# Editing a nanobody against a DUF1311 domain-containing protein

A single tryptophan stands among the alanines and charged side chains of a largely helical site on the target, a DUF1311 domain-containing protein from Synechococcus sp. HK01-R. Every structure and every effect on binding here is computed rather than measured, resting on a model's assessment of the predicted interface.

Target: MRQLLIVGALALVPQPAAAQPARIQCPGATTPQMRYCAAKSWEQSDAQLRQKVGKRLMEQWHEATKALCSYAYAPYKDGTIYPQMVVGCDDRLNRALLKEFRRRASP

Starting nanobody: QVQLQESGGGLVQPGGSLRLSCAASGDVDDIARMGWYRQSPGKQRELVATIFLRAGPFHVYSVKGRFTISRENAKNAWYLQMNSLKPEDTGVYYCHARLLDGRDSWGQGTQVTVSS

This is the structural model for those sequences.
């Protein structure tokens, strides 16, 4: 009784959705905007994978894709667009794996 | 769950500096990005700067070159160094974390006032 009323109380709800800025138009016109947009796209694909894959496998997937995408784009690591190259690579790998899960569901 | 606690706000003259700190506790390994938002009087809360787990820091144009977001190596604290402060930087600053499962966590806010 007491614990449910306290936990269900008001303190945790305020200010939910109004925190978002004016939207950056993706894919972005400047290098910082393009990096922002690539990172947001990765967050979306990551969230979708988490619905299909358990935490342990997701951790292994994160380590592998980060290492492989950094390796693949290593020639560009001193360039200003390197961060979005790597996260774009991560995002494309996530979406490729999501495609495999869709194929499995509709053989 | 992640809890966030801000510190470092205050009153400062134009041109001055402040350093905001955010301490995170709880499931800190679940954080996908960490950052700072601000809310000026009569306006919506807006992004100031964030660090993406996979892409590093991003600063909005109005603070680029003046503010710097940084992260402690232990992954449980991040900071906003605010230099060359202007009256338009006045507002309540909230630290923010987005978790890998899509949930958001917010601090309670710290007031920054820049007045001549």
């Amino acid at each position: 009784m007491r614990q449910l009323l306290i936990v269900g109380a008001l303190a945790l709800v305020p200010q939910p959705a109004a925190a978002q800025p004016a939207r950056i138009q993706c894919p972005g016109a400047t290098t910082p905007q393009m990096r922002y947009c690539a990172a947001k796209s990765w967050e979306q694909s990551d969230a979708q994978l988490r619905q299909k894959v358990g935490k342990r496998l997701m951790e292994q997937w994160h380590e592998a894709t980060k290492a492989l995408c950094s390796y693949a784009y290593a020639p560009y690591k001193d360039g200003t667009i390197y961060p979005q190259m790597v996260v774009g690579c991560d995002d494309r790998l996530n979406r490729a794996l999501l495609k495999e899960f869709r194929r499995r569901a509709s053989p | 769950q992640v809890q966030l606690q801000e510190s470092g706000g205050g009153l400062v003259q134009p041109g001055g500096s402040l350093r905001l700190s955010c301490a995170a506790s709880g499931d800190v390994d679940d954080i996908a990005r960490m950052g700072w938002y601000r809310q000026s009087p009569g306006k919506q809360r807006e992004l100031v700067a964030t660090i993406f787990l996979r892409a590093g820091p991003f600063h909005v144009y109005s603070v680029k070159g003046r503010f710097t977001i940084s992260r402690e190596n232990a992954k449980n604290a991040w900071y906003l160094q605010m230099n060359s402060l202007k009256p338009e930087d006045t507002g309540v600053y909230y630290c923010h974390a987005r978790l890998l499962d899509g949930r958001d966590s917010w601090g309670q806010g710290t007031q920054v006032t820049v007045s001549s």

Numbering runs sequentially along each chain and follows no antibody scheme. All edits are to the nanobody, and each mutant is compared with its parent, the best design so far, called the incumbent.

## Phe52Leu + Arg54Ile

In CDR2, Phe52 lies against target Tyr36, Ala39, Lys40 and Glu43, while Arg54's contacts include target Trp42 and a salt bridge to Asp90. With leucine and isoleucine in their places, computed binding goes down. No reliable pose emerges, but isoleucine's inability to pair with an aspartate may contribute.

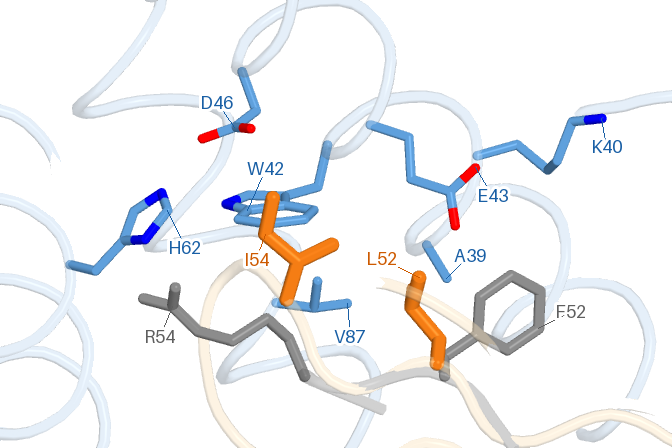
Phe52Leu + Arg54Ile laid onto the incumbent's pose, with old side chains gray, new ones orange, and target residues, including Trp42 and Glu43, blue. Dashes in these pictures mark polar contacts in a single prediction; the text goes by what most predictions agree on, which may be fewer bonds.

## Ala55Leu + Leu100Ala

Ala55 in CDR2 touches target Arg35, and Leu100 in CDR3 touches target Arg50. This mutant ranks far higher and becomes the incumbent. Both contacts persist, Leu55 adds target Ala39, and a shifted pose lets binder Arg98 form a salt bridge with target Glu43. Added hydrophobic packing and charge pairing plausibly help, though neither edit is tested alone.

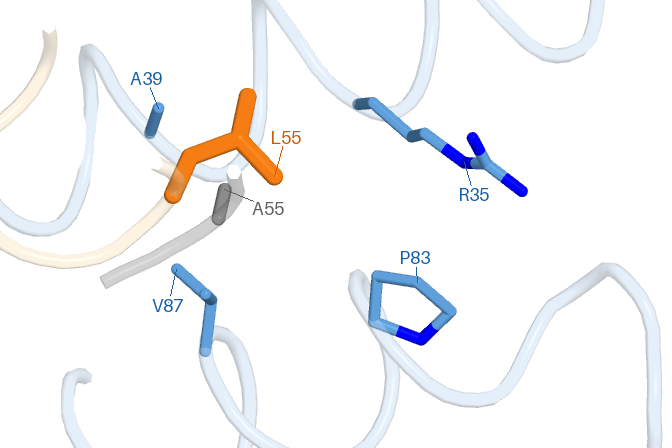
Ala55Leu beside target Arg35, Ala39, Pro83 and Val87.

## Phe52Leu + Arg54Lys

Phe52 now touches target Tyr36, Ala39 and Lys40, while Arg54 pairs with target Asp90 and hydrogen-bonds to Thr65 and the His62 backbone. Predicted affinity is essentially unchanged, and the incumbent stays. Lys54 keeps the salt bridge without those hydrogen bonds, and Leu52 leaves target Lys40. New packing by binder Thr50 and Leu55 in a shifted pose may compensate.

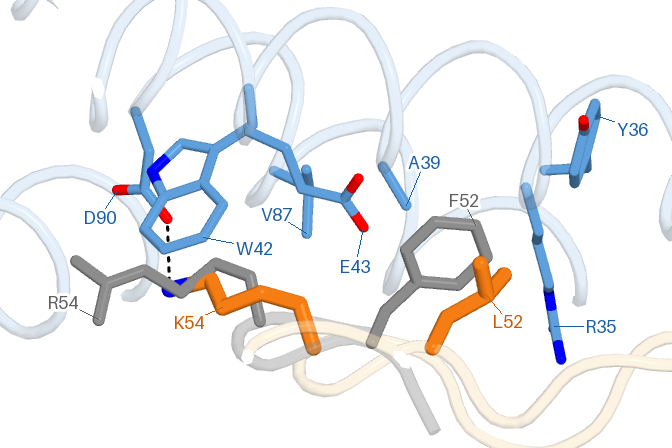
Phe52Leu + Arg54Lys near target Tyr36, Trp42 and Asp90.

## Arg33Lys + Leu53Phe

Arg33 in CDR1 forms a salt bridge with target Glu43, and Leu53 in CDR2 rests on target Trp42. The mutant is predicted to bind far worse. It cannot be placed confidently, and either the shorter cation or the bulkier ring could be responsible.

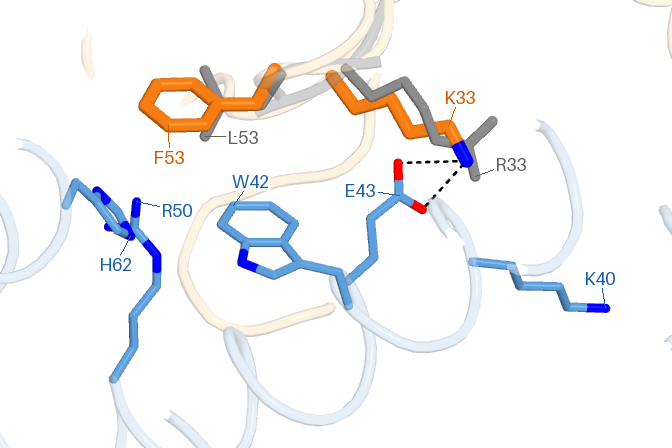
Arg33Lys + Leu53Phe near target Lys40, Trp42 and Glu43.

## Phe52Thr + Asp104Asn

Phe52 spans target Tyr36, Ala39 and Lys40, whereas Asp104 in CDR3 has no stable target contact. Computed binding goes up, and both edits are carried forward. Thr52 touches only target Ala39, but the nanobody resettles, bringing its Thr50 onto target Tyr36 and its Leu55 onto target Ala38 and Pro83, while its Leu53 leaves target Trp42. The smaller threonine may let its neighbours approach, although removing the charge at 104 could also matter.

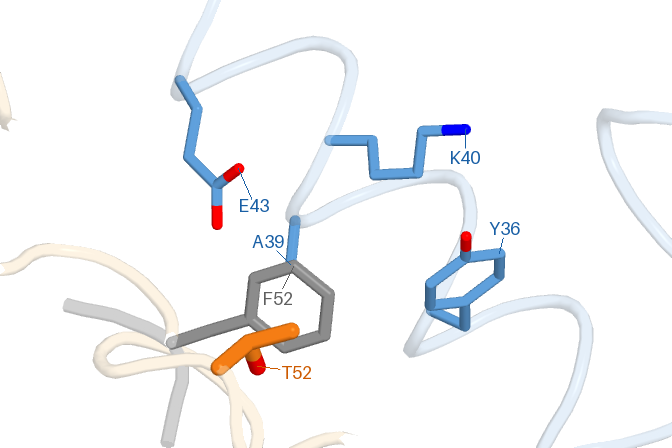
Phe52Thr beside target Tyr36, Ala39, Lys40 and Glu43.

## Arg33Lys

Arg33, which lies along target Lys40 and pairs with Glu43, now changes alone. Predicted affinity is far lower, and no dependable pose is found. Since lysine preserves the charge, the position probably needs arginine's reach or its broad guanidinium group.

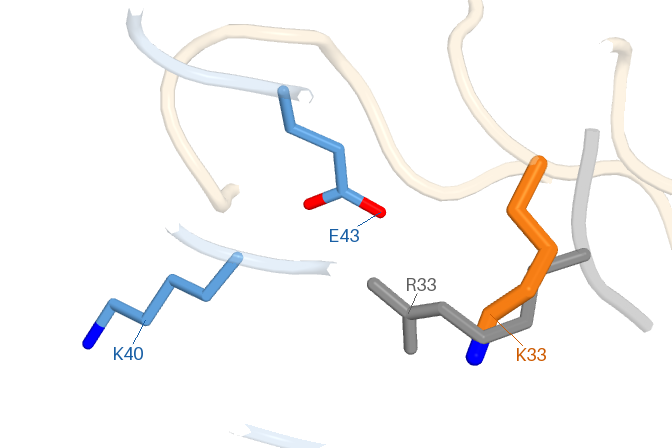
Arg33Lys beside target Lys40 and Glu43.

## Arg98His + Asp101Arg

In CDR3, Arg98 hydrogen-bonds to the backbone of target Glu43, and Asp101 grazes target Ala47. The mutant is inferior by the score. In a shifted pose, His98 merely rests against Glu43, and Arg101 hydrogen-bonds to the backbone of target Arg50. The new bond apparently does not repay the lost one.

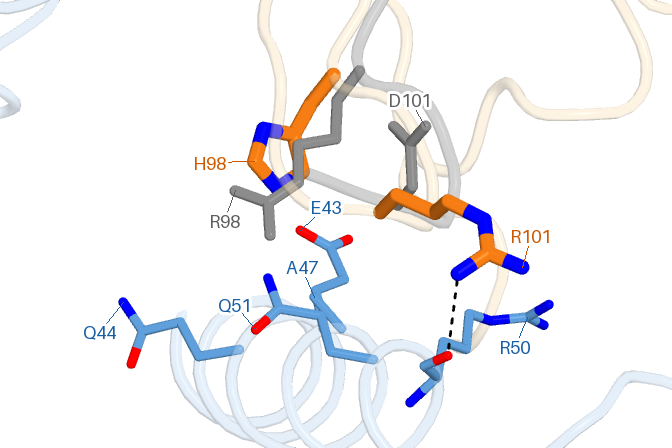
Arg98His + Asp101Arg near target Glu43, Ala47 and Arg50.

## Phe58Tyr

Phe58 in CDR2 sits among target Ile24, Pro32, Gln33 and Tyr36. Adding a hydroxyl sends computed binding sharply down. Tyrosine touches the same residues, so the contacts do not explain the loss; burying a polar group in mostly nonpolar surroundings is one possible cost.

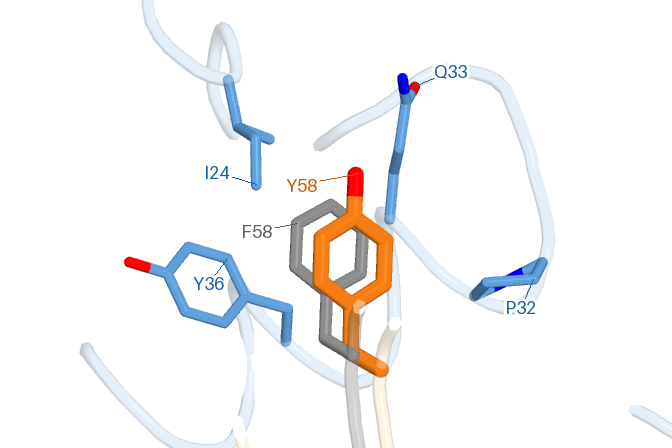
Phe58Tyr among target Ile24, Pro32, Gln33 and Tyr36.

## Thr52Met + Arg54Val

Thr52 touches target Ala39, while Arg54 lies across target Trp42 and Val87 and pairs with Asp90. This mutant ranks lower. Met52 adds target Tyr36, and Val54 keeps the nonpolar contacts and adds Ala39, but the salt bridge is gone. Extra packing seems a poor substitute for it.

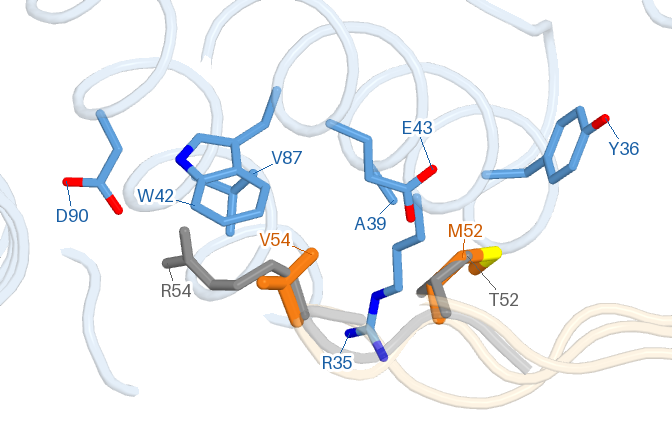
Thr52Met + Arg54Val near target Tyr36, Trp42, Val87 and Asp90.

## Thr52Trp + Leu55Gly

Thr52 meets only target Ala39, whereas Leu55 nestles among target Arg35, Ala38, Ala39, Pro83, Gln84 and Val87. The mutant is far inferior by the score. Trp52 packs broadly and hydrogen-bonds to target Glu43, but Gly55 scarcely reaches the target, and the shifted nanobody lifts Leu47 and Thr50 off target Tyr36. An emptied pocket and an obstructing ring may both contribute.

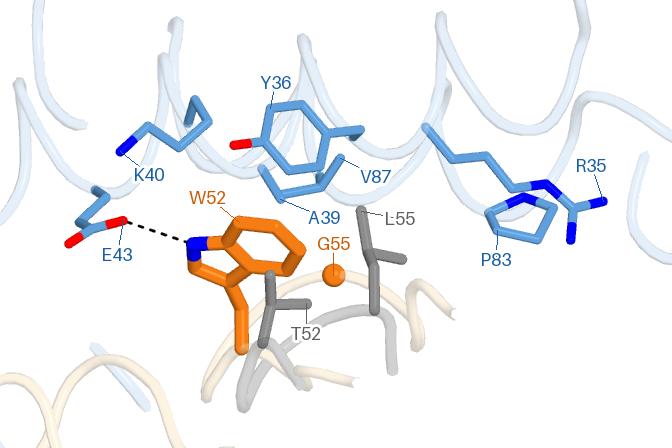
Thr52Trp + Leu55Gly near target Tyr36, Ala39, Glu43 and Val87.

## Met34Leu

Met34 in CDR1 makes no lasting contact with the target. The leucine mutant is predicted to bind better and becomes the incumbent. Leu34 makes no such contact either, so any effect is presumably indirect, perhaps through the loop carrying binder Arg33.

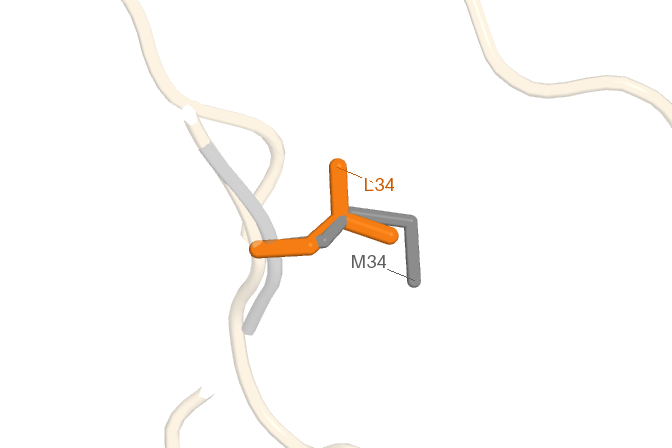
Met34Leu, with no target residue near enough to draw.

## Leu55Arg

Leu55 occupies the pocket lined by target Ala38, Ala39, Pro83 and Val87. With arginine there, the design ranks far lower and has no convincing pose. A long cation probably suits neither these nonpolar walls nor the adjacent target Arg35.

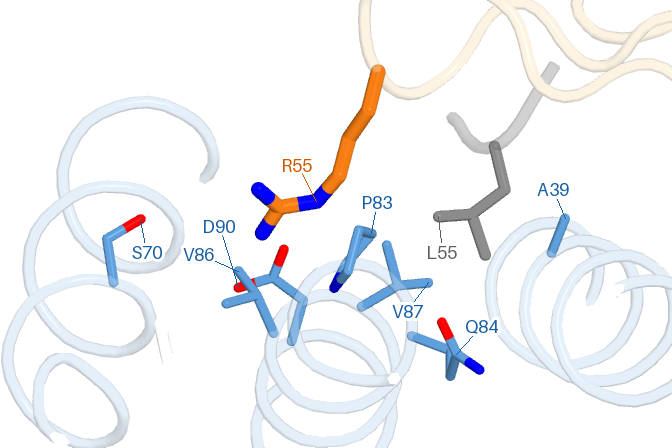
Leu55Arg laid onto the incumbent's pose, near target Ala39, Pro83 and Val87.

## Thr52Ile + Phe58Tyr

Thr52 contacts target Ala39, and Phe58 the patch around target Pro32 and Tyr36. Computed binding falls steeply, leaving the pose uncertain. The tyrosine's earlier effect could account for this, so isoleucine cannot be judged separately.

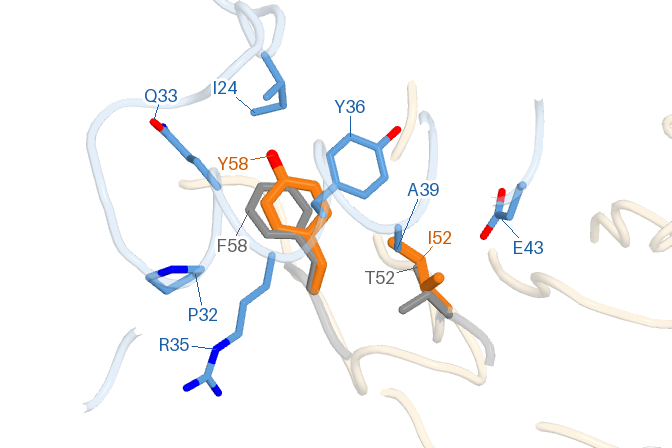
Thr52Ile + Phe58Tyr laid onto the incumbent's pose, near target Pro32, Tyr36 and Ala39.

## Arg33Ser + Arg54Ser

These arginines form salt bridges with target Glu43 and Asp90, respectively. Predicted affinity is much lower with two serines. The complex cannot be modelled reliably, plausibly because short, neutral side chains sustain neither bridge.

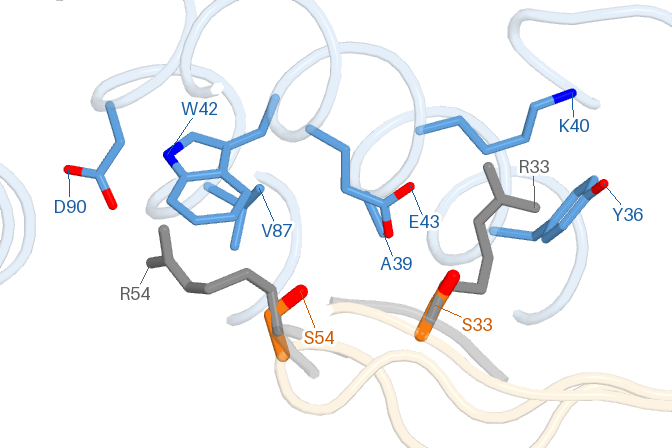
Arg33Ser + Arg54Ser laid onto the incumbent's pose, near target Trp42, Glu43 and Asp90.

## Leu55Phe

Leu55 reaches target Ala38 as well as Arg35, Ala39, Pro83, Gln84 and Val87. The phenylalanine mutant is predicted to bind worse. The ring keeps all these neighbours except Ala38, and binder Arg98 loses its hydrogen bond to the target Glu43 backbone. A flat ring seems to fit less closely than a branched chain.

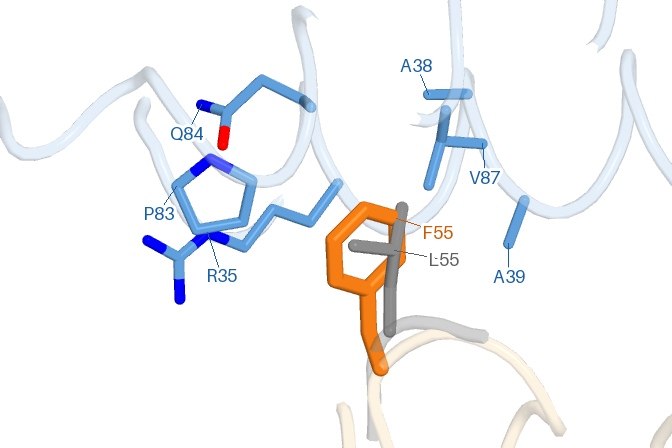
Leu55Phe among target Arg35, Ala38, Pro83 and Val87.

## Arg33Gly + Phe58Tyr

Arg33 pairs with target Glu43, and Phe58 leans on target Ile24, Pro32, Gln33 and Tyr36. The mutant ranks far lower, with no trustworthy pose. This is consistent with the sensitivity each position shows when edited alone.

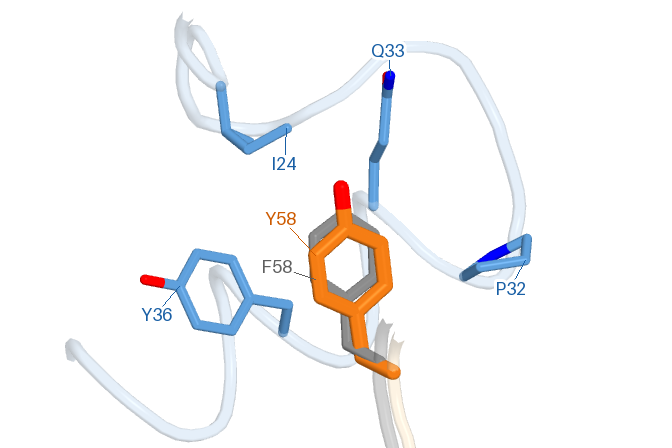
Phe58Tyr laid onto the incumbent's pose, among target Ile24, Pro32, Gln33 and Tyr36.

## Leu55Trp

Tryptophan replaces the leucine lodged between the target helices bearing Ala39 and Val87. Computed binding drops greatly. No pose is well supported, and the indole is probably too large for the pocket.

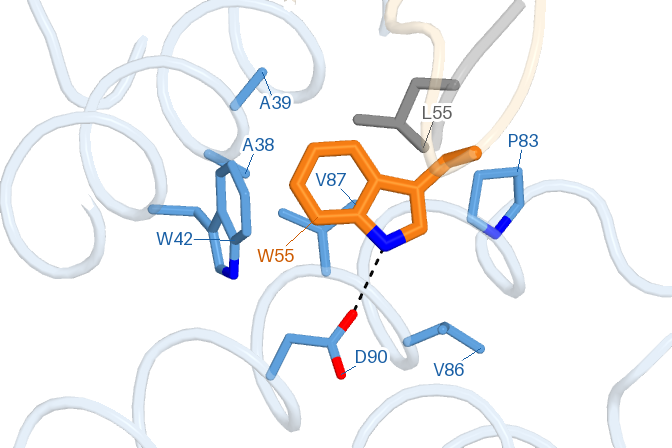
Leu55Trp laid onto the incumbent's pose, near target Ala38, Trp42, Pro83 and Val87.

## Met34Leu + Phe52Thr + Ala55Leu + Leu100Ala + Asp104Asn

The best design carries these five edits, ranks far higher than the start and has a confidently predicted interface.

Final nanobody: QVQLQESGGGLVQPGGSLRLSCAASGDVDDIARLGWYRQSPGKQRELVATITLRLGPFHVYSVKGRFTISRENAKNAWYLQMNSLKPEDTGVYYCHARLADGRNSWGQGTQVTVSS

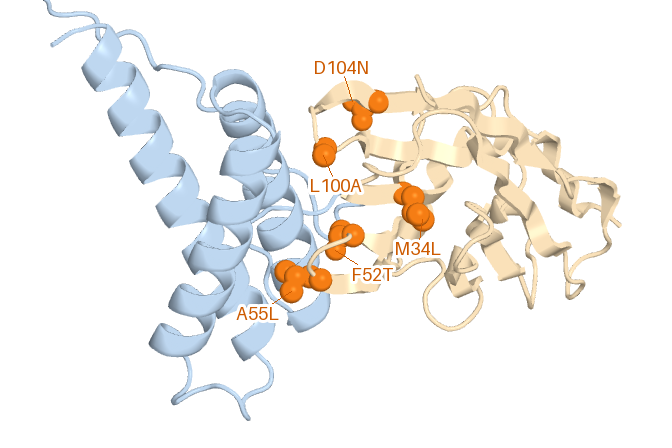
The final complex, with the target pale blue, the nanobody pale orange and side chains that differ from the start as orange spheres.

## What the target wants from a binder

The predictions favor two closely fitted hydrophobic anchors: leucine at binder position 55, in the pocket around target Ala38, Ala39, Pro83 and Val87, and phenylalanine at 58, against target Ile24, Pro32 and Tyr36. Binder Leu47 and Thr50 also cover that tyrosine.

They also favor cations facing the target's acids. Binder Arg33 and Arg98 pair with Glu43, and Arg54 crosses target Trp42 to reach Asp90, a role in which lysine appears tolerable. Leucine at binder position 34 helps without a steady target contact. Binder Thr52, Ala100 and Asn104 accompany gains, but their separate contributions are unknown.

The clearest choices to avoid, by these predictions, are lysine at 33, tyrosine at 58, and arginine or an aromatic ring at 55. Every mutant lacking the positive charge at 54 also ranks lower, though each carries a second edit.